# Reading a minibinder's interface with a hemerythrin-like protein

The binder covers a largely helical surface of a hemerythrin-like domain-containing protein from Rhodospirillales. Aromatic and other nonpolar side chains fill the middle of this surface, with histidines and charged residues around the rim.

Target sequence: MSAYEWTPDLSVGDAEIDHDHRELFRLFHLLEGGDPSEDLLGDIIGRLESYARTHFDREEALLRQYGYPDFDEHVKGHRLFIEWLDAVRNTYARSVETPFEIGATVNQFLGEWLVHHVQHEDLRYRDFIAAHKGGDE

Starting minibinder, 76 residues: DSFEVKLFKWALLGNKVVNFLYDGKFEAAMKDYPEYLKQYRELMEEGEYEKLVKIGHKLFQLEAMDALMQQAKAAQ

The two are predicted to dock like this:
């Protein structure tokens, strides 16, 4: 059982980013509940990729707007995550005949990563954005 | 590199090795697997999120490579 919950403590001070995080946590909860009658992996990865691309675009624009000092490293992590998601989706399409079990383990990996990413990487920029958003300079 | 950058570079390498196995390119897989293990060990030694790294390692299901590497080593 995962304790993945969005709470106000996770707010980064931006309504659209906070909404993105809520949707990602909601998607993860749906994946944990699992519909055993469906092969959800392709759909899961596709939905996660779509939200991740949209979320990363918004987040990168925000960080660029405010001149976040660690912007390049943050973007690098985003780029590698997307590259990996695409690679895993292509590998899964090939794995029908192998013991490669991608479904439940991919869900677990992505869920653990998502919690870490929001709680640690995204919260690093929260205080920076709040200080610059309040000053408008 | 940050932990997440190192994590996904390692995970991409793991995925590459898996695809070599699917292609039947066992020599290429055996060539790259030691670097995969080196990066895995480095991530585990860092200790940032061992649970996540272990799940990633499990994802690639490369137990067959361990056996192949052991067989190759024993034949020397």
């Amino acid at each position: 059982m995962s304790a993945y919950e969005w709470t106000p403590d996770l707010s980064v001070g931006d309504a659209e980013i906070d909404h993105d995080h809520r949707e990602l946590f909601r998607l993860f909860h749906l994946l944990e509940g699992g519909d055993p009658s469906e092969d959800l992996l392709g759909d899961i990865i596709g939905r996660l990729e779509s939200y991740a691309r949209t979320h990363f675009d918004r987040e990168e624009a925000l960080l660029r707007q405010y001149g976040y000092p660690d912007f390049d490293e943050h973007v690098k992590g985003h780029r590698l995550f997307i590259e990996w998601l695409d690679a895993v989706r292509n590998t899964y399409a090939r794995s029908v005949e192998t013991p490669f079990e991608i479904g439940a383990t991919v869900n677990q990996f992505l869920g653990e990563w998502l919690v870490h990413h929001v709680q640690h990487e995204d919260l690093r920029y929260r205080d920076f954005i709040a200080a610059h958003k309040g000053g408008d300079e | 590199d940050s932990f997440e950058v190192k994590l996904f570079k390692w995970a991409l390498l793991g995925n590459k090795v898996v695809n070599f196995l699917y292609d039947g390119k066992f020599e290429a897989a055996m060539k790259d697997y030691p670097e995969y293990l080196k990066q895995y060990r480095e991530l585990m030694e860092e200790g940032e999120y061992e649970k996540l790294v272990k799940i990633g390692h499990k994802l690639f299901q490369l137990e067959a490579m361990d056996a192949l590497m052991q067989q190759a080593k024993a034949a020397q």

Every structure here, and every gain, loss or tie in binding, is computed rather than measured.

The binder's first helix runs from target E73, past W84, to R94, while its third helix lies against target F109 and E112. Each trial makes replacements in the parent, the best design so far, and is compared with it.

## Trial 1

Q: If L12->Y and K51->V go into the binder, is the modelled complex more or less stable?

A: Less stable. In the first helix, Y12 keeps the leucine's contacts with target E83 and W84 and adds A87. In the third, V51 only grazes target E112, giving up the lysine's salt bridge. Binder E4 also loses hold of target H116. The missing salt bridge is a plausible cost, but neither replacement is tested alone.

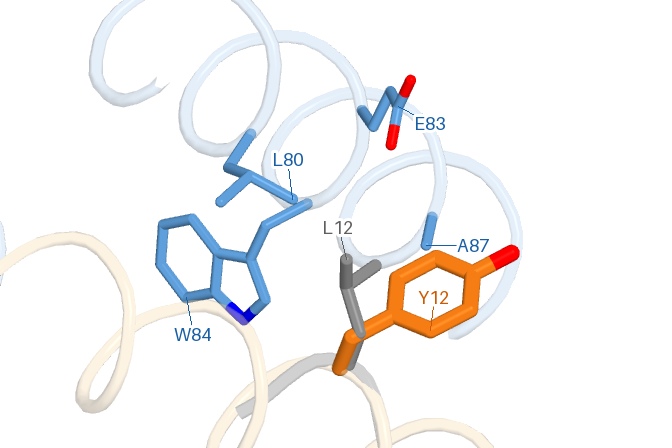
L12->Y near target L80, E83, W84 and A87, with the old side chain gray, the new one orange and target residues blue. The close-ups each come from a single predicted structure, whose polar contacts are dashed; the discussion ignores those that don't recur across predictions.

## Trial 2

Q: Is the F3->W variant predicted to be a stronger binder?

A: No, far weaker. F3, near the start of the first helix, rests against target H116. With tryptophan there, the binder has no reliable placement on the target. The larger ring may not fit, though there are no new contacts to confirm this.

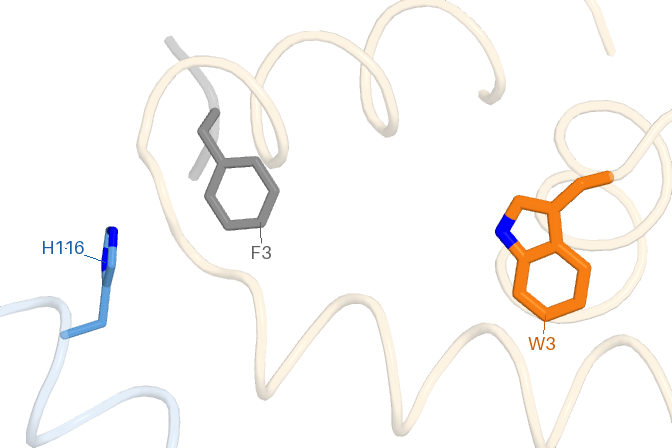
F3->W beside target H116, with the variant laid onto the parent's pose.

## Trial 3

Q: Which word fits the N19->D variant's predicted binding: stronger or weaker?

A: Weaker, by a wide margin. N19, in the first helix, hydrogen-bonds to target T91 and R94. Aspartate might seem a natural partner for arginine, yet the variant finds no dependable position. The added negative charge may be unwelcome, but the contacts do not show why.

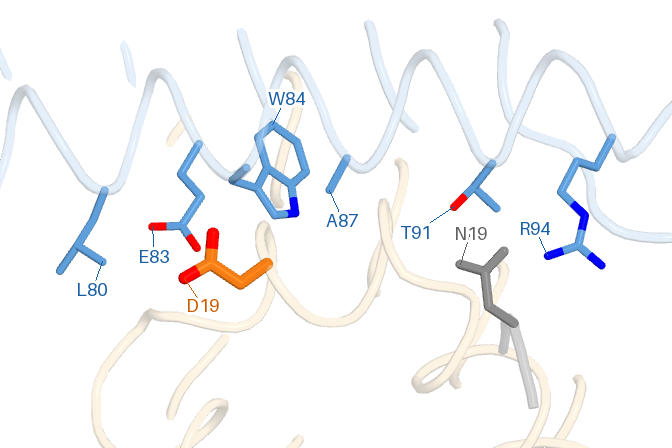
N19->D, laid onto the parent's pose, with target residues including W84, A87, T91 and R94.

## Trial 4

Q: Should the N19->A variant be expected to bind worse than the parent?

A: No, about the same. Alanine cannot make the hydrogen bonds to target T91 and R94 and only brushes them, while binder N15 gains a bond to the backbone of target A87. The N19 bonds therefore seem dispensable, so their loss alone is unlikely to explain the aspartate result. The parent is unchanged.

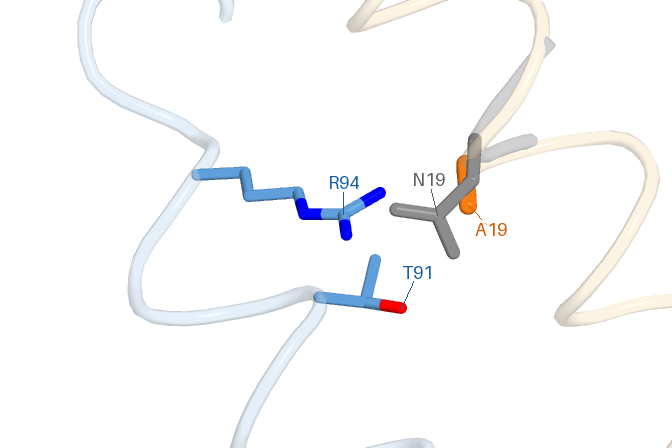
N19->A beside target T91 and R94.

## Trial 5

Q: Consider Y22->E. Does it raise, lower or preserve predicted binding?

A: It preserves it. Late in the first helix, the tyrosine lies against target T91, R94 and S95, whereas glutamate just skims T91 and S95. Binder N19 loses its bond to target R94, and binder N15 gains one to the target A87 backbone. The ring appears to contribute little at this edge, and the parent stays.

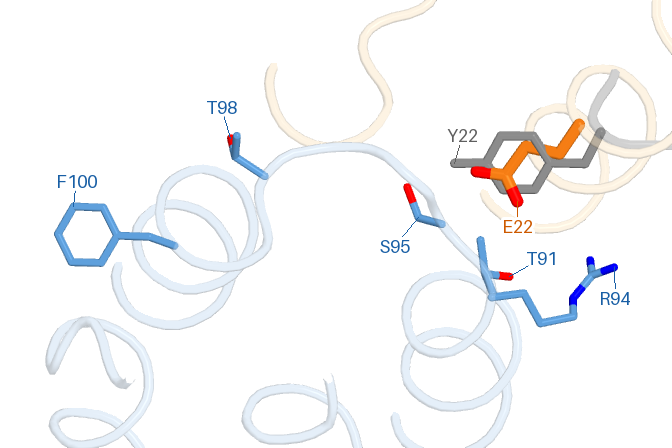
Y22->E with target T91, R94, S95, T98 and F100.

## Trial 6

Q: With E4->Q and L52->F, is the modelled complex more or less stable?

A: Much less stable. E4, in the first helix, hydrogen-bonds to target W113, H116 and H117. Glutamine removes a like-charge pairing with target E121, but loses those bonds and hardly meets the surface. In the third helix, F52 keeps the leucine's contacts with target F109, E112 and W113 and adds H116. Lost bonding or crowding by the new ring could be responsible.

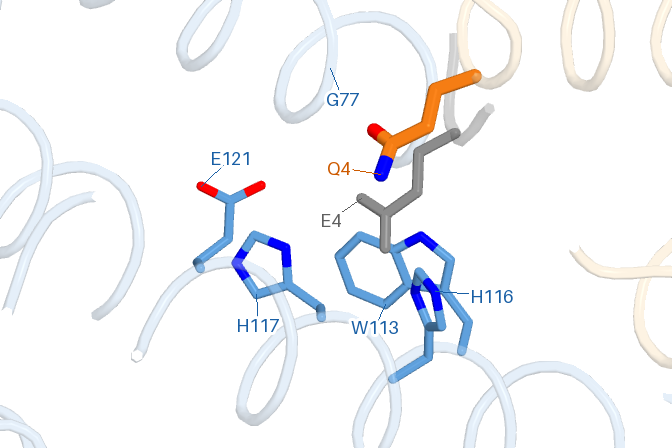
E4->Q with target G77, W113, H116, H117 and E121.

## Trial 7

Q: Is the variant with L7->W and G56->I predicted to bind more strongly?

A: No, more weakly. W7 meets target F109, as the leucine does. In the third helix, I56 reaches target W84 and F109, where glycine makes almost no contact. However, binder L59 loses target W84, and binder E4 loses target H116. Together, the bulkier side chains may displace their neighbours.

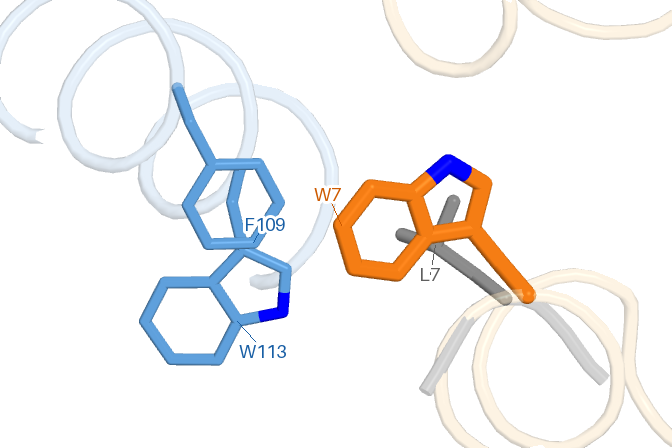
L7->W beside target F109 and W113.

## Trial 8

Q: Is predicted binding stronger or weaker with L7->E and F60->L?

A: Far weaker. In the parent, L7 sits against target F109, and F60 in the third helix lightly touches target W84. The variant cannot be placed with confidence. A charge beside a nonpolar ring is a likely penalty, although shrinking F60 could also disturb the binder's own fold.

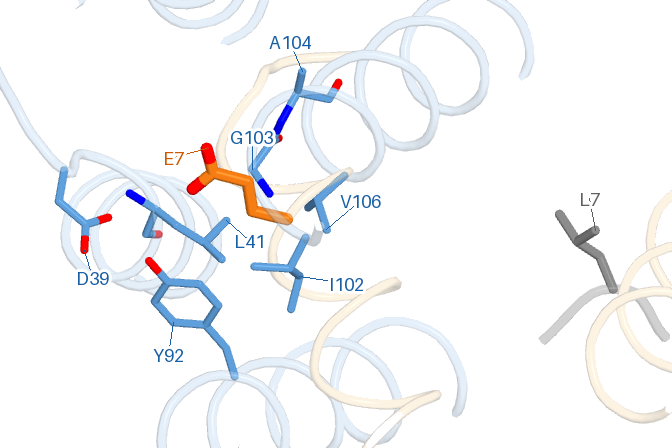
L7->E, with the variant laid onto the parent's pose and target residues including L41, Y92, I102 and V106.

## Trial 9

Q: Should the variant with F8->L and Y49->N be expected to bind worse than the parent?

A: No, it should bind better. L8, in the first helix, still meets target L80, F81 and W84 but gives up the phenylalanine's reach to F109 and W113. In the loop before the third helix, N49 hydrogen-bonds to target H116, which the tyrosine merely leans on. Binder E4 loses its bonds to target W113 and H116.

Leucine may fit the nonpolar centre more comfortably, or asparagine may suit the histidine better. The credit cannot be divided, and both replacements enter the parent.

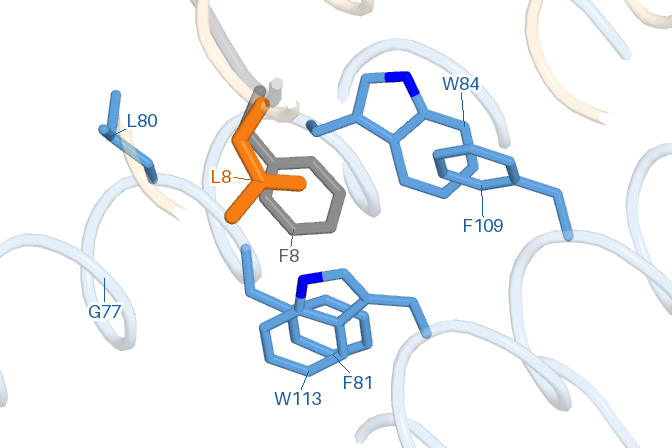
F8->L among target G77, L80, F81, W84, F109 and W113.

## Trial 10

Q: Do A11->M and N15->S raise, lower or preserve predicted binding?

A: They preserve it. Both sit in the first helix. M11 extends the alanine's contact with target W84 to F109, while S15 loses the asparagine's hydrogen bond to target T91 and only brushes the surface. Binder L8 also loses target W84. Gains and losses may cancel, and neither replacement is kept.

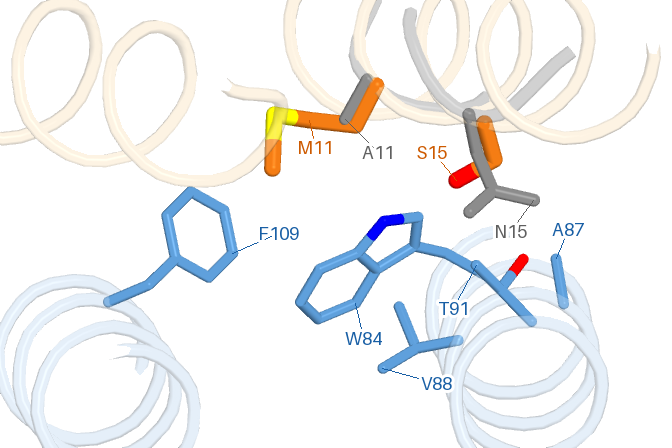
A11->M and N15->S with target W84, A87, V88, T91 and F109.

## Trial 11

Q: If L62->V goes into the binder, is the modelled complex more or less stable?

A: More stable. L62, in the third helix, has no consistent contact with the target, but valine nestles against target E101 and I102. Binder K58, E63 and D66 gain contacts with target T105, I102 and S95 respectively, while binder L59 leaves target W84. The shorter side chain seems to let this stretch of helix settle closer. V62 joins the parent.

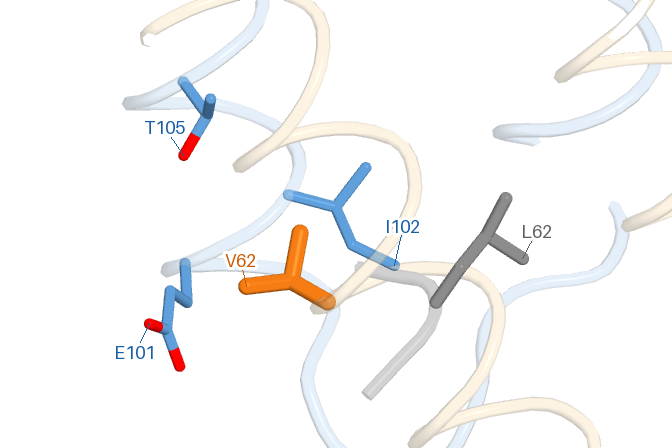
L62->V near target E101, I102 and T105, with the old binder laid onto the new pose.

## Trial 12

Q: Is the variant with N49->Q and K51->N predicted to be a stronger binder?

A: No, much weaker. In the current parent, loop residue N49 hydrogen-bonds to target E112 and H116, and K51 forms a salt bridge with that same glutamate. The variant has no trustworthy bound arrangement. Lengthening one side chain and removing the other's charge may undo this polar network, though their separate effects are unknown.

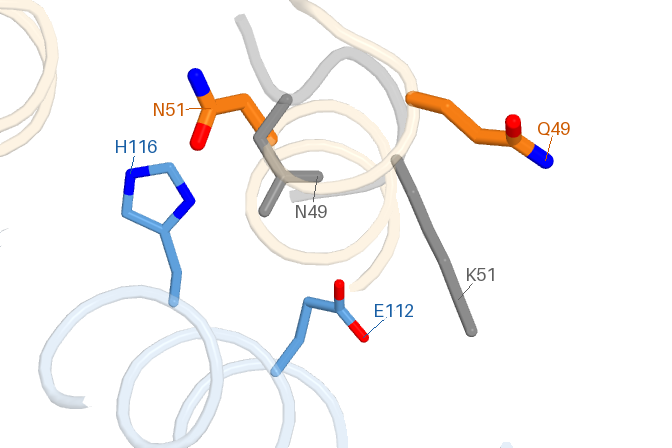
N49->Q and K51->N near target E112 and H116, with the variant laid onto the parent's pose.

## Trial 13

Q: Which word fits the K73->M variant's predicted binding: stronger or weaker?

A: Weaker. Binder K73, near the end of the third helix, forms a salt bridge with E97 in a target loop. Uncharged methionine makes no lasting contact. Binder V62 and E63 also lose their target contacts, while binder L59 returns to target W84. The salt bridge probably helps hold this end of the helix down.

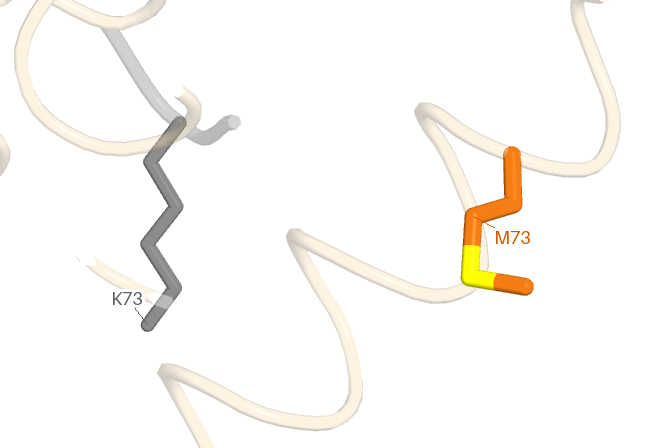
K73->M, with the old binder laid onto the new pose and no target residue close enough to be drawn.

## Trial 14

Q: Should the N19->Q variant be expected to bind worse than the parent?

A: No, about the same. The longer amide still hydrogen-bonds to target T91 and R94, though binder E48 loses a bond to target H116. As with alanine, an uncharged side chain seems acceptable here. The parent keeps N19.

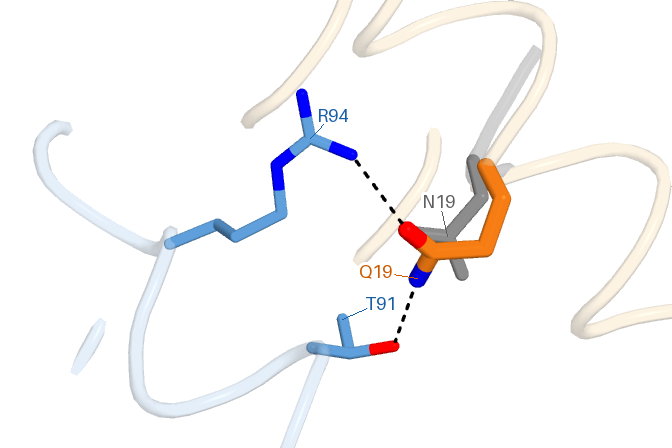
N19->Q beside target T91 and R94.

## Trial 15

Q: Consider E63->L. Does it raise, lower or preserve predicted binding?

A: It preserves it. In the third helix, leucine retains the glutamate's contact with target I102 and adds T91, while binder E48 loses its bond to target H116. The charge at position 63 appears unnecessary, but the extra nonpolar contact brings no clear benefit. E63 stays.

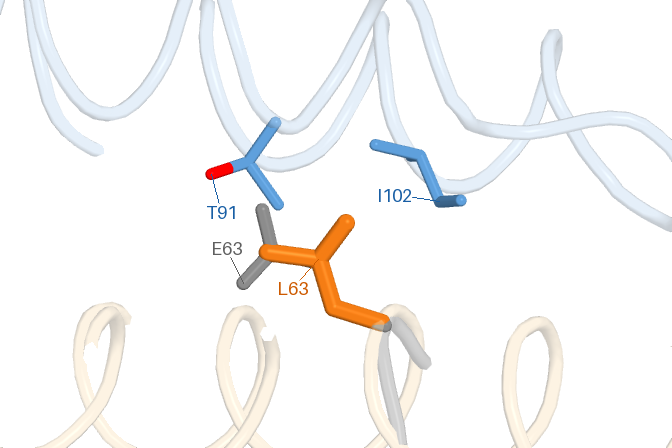
E63->L beside target T91 and I102.

## Trial 16

Q: With N15->P and F20->Y, is the modelled complex more or less stable?

A: Far less stable. P15 still meets target A87 but loses the hydrogen bond to T91. Neither ring at position 20 engages the target consistently. Binder L7, Y22 and V62 each lose a contact, while V18 and L59 gain one. The serine variant loses the same bond without a net penalty, so proline distorting the first helix is a likelier cause, although Y20 may contribute.

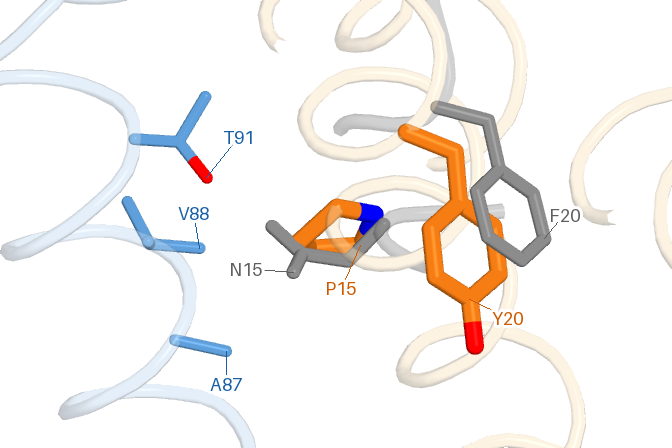
N15->P and F20->Y with target A87, V88 and T91.

## The best design

The best design comes from trial 11 and carries F8->L, Y49->N and L62->V. It is predicted to bind far better than the starting design, with a confidently modelled interface.

Final sequence: DSFEVKLLKWALLGNKVVNFLYDGKFEAAMKDYPEYLKQYRELMEEGENEKLVKIGHKLFQVEAMDALMQQAKAAQ

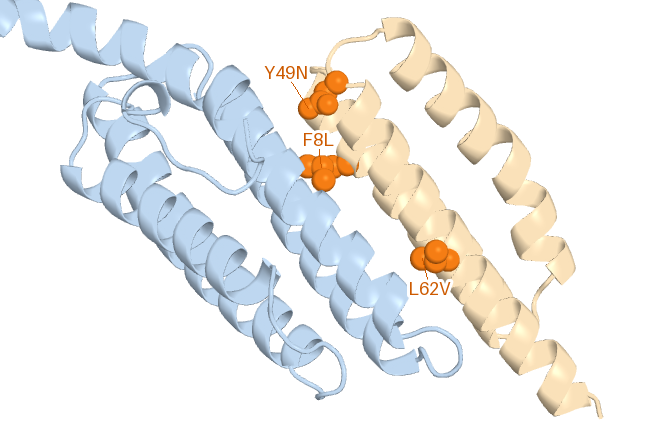
The whole final complex, with the target pale blue, the binder pale orange and the side chains that differ from the start as orange spheres.

## What this target wants

The predictions favor moderately sized nonpolar side chains in the centre: binder L8 and L12 against target W84 and its neighbours, and binder L7 and L52 against target F109. Compact V62 suits the surface at target E101 and I102, and phenylalanine is preferred to tryptophan at binder position 3.

At the rim, they favor well-matched polar partners: binder K73 for target E97, binder N49 and K51 for target E112 and H116, and binder E4 for target H117. Of these, only K73 is tested alone. Binder positions 22 and 63 are more forgiving, and position 19 accepts the uncharged residues tried.

The predictions disfavor W3, D19 and removing the charge of binder K73. Paired replacements also caution against a charge at position 7, added bulk at 7 and 56, loss of the lysine at 51, and proline within the first helix.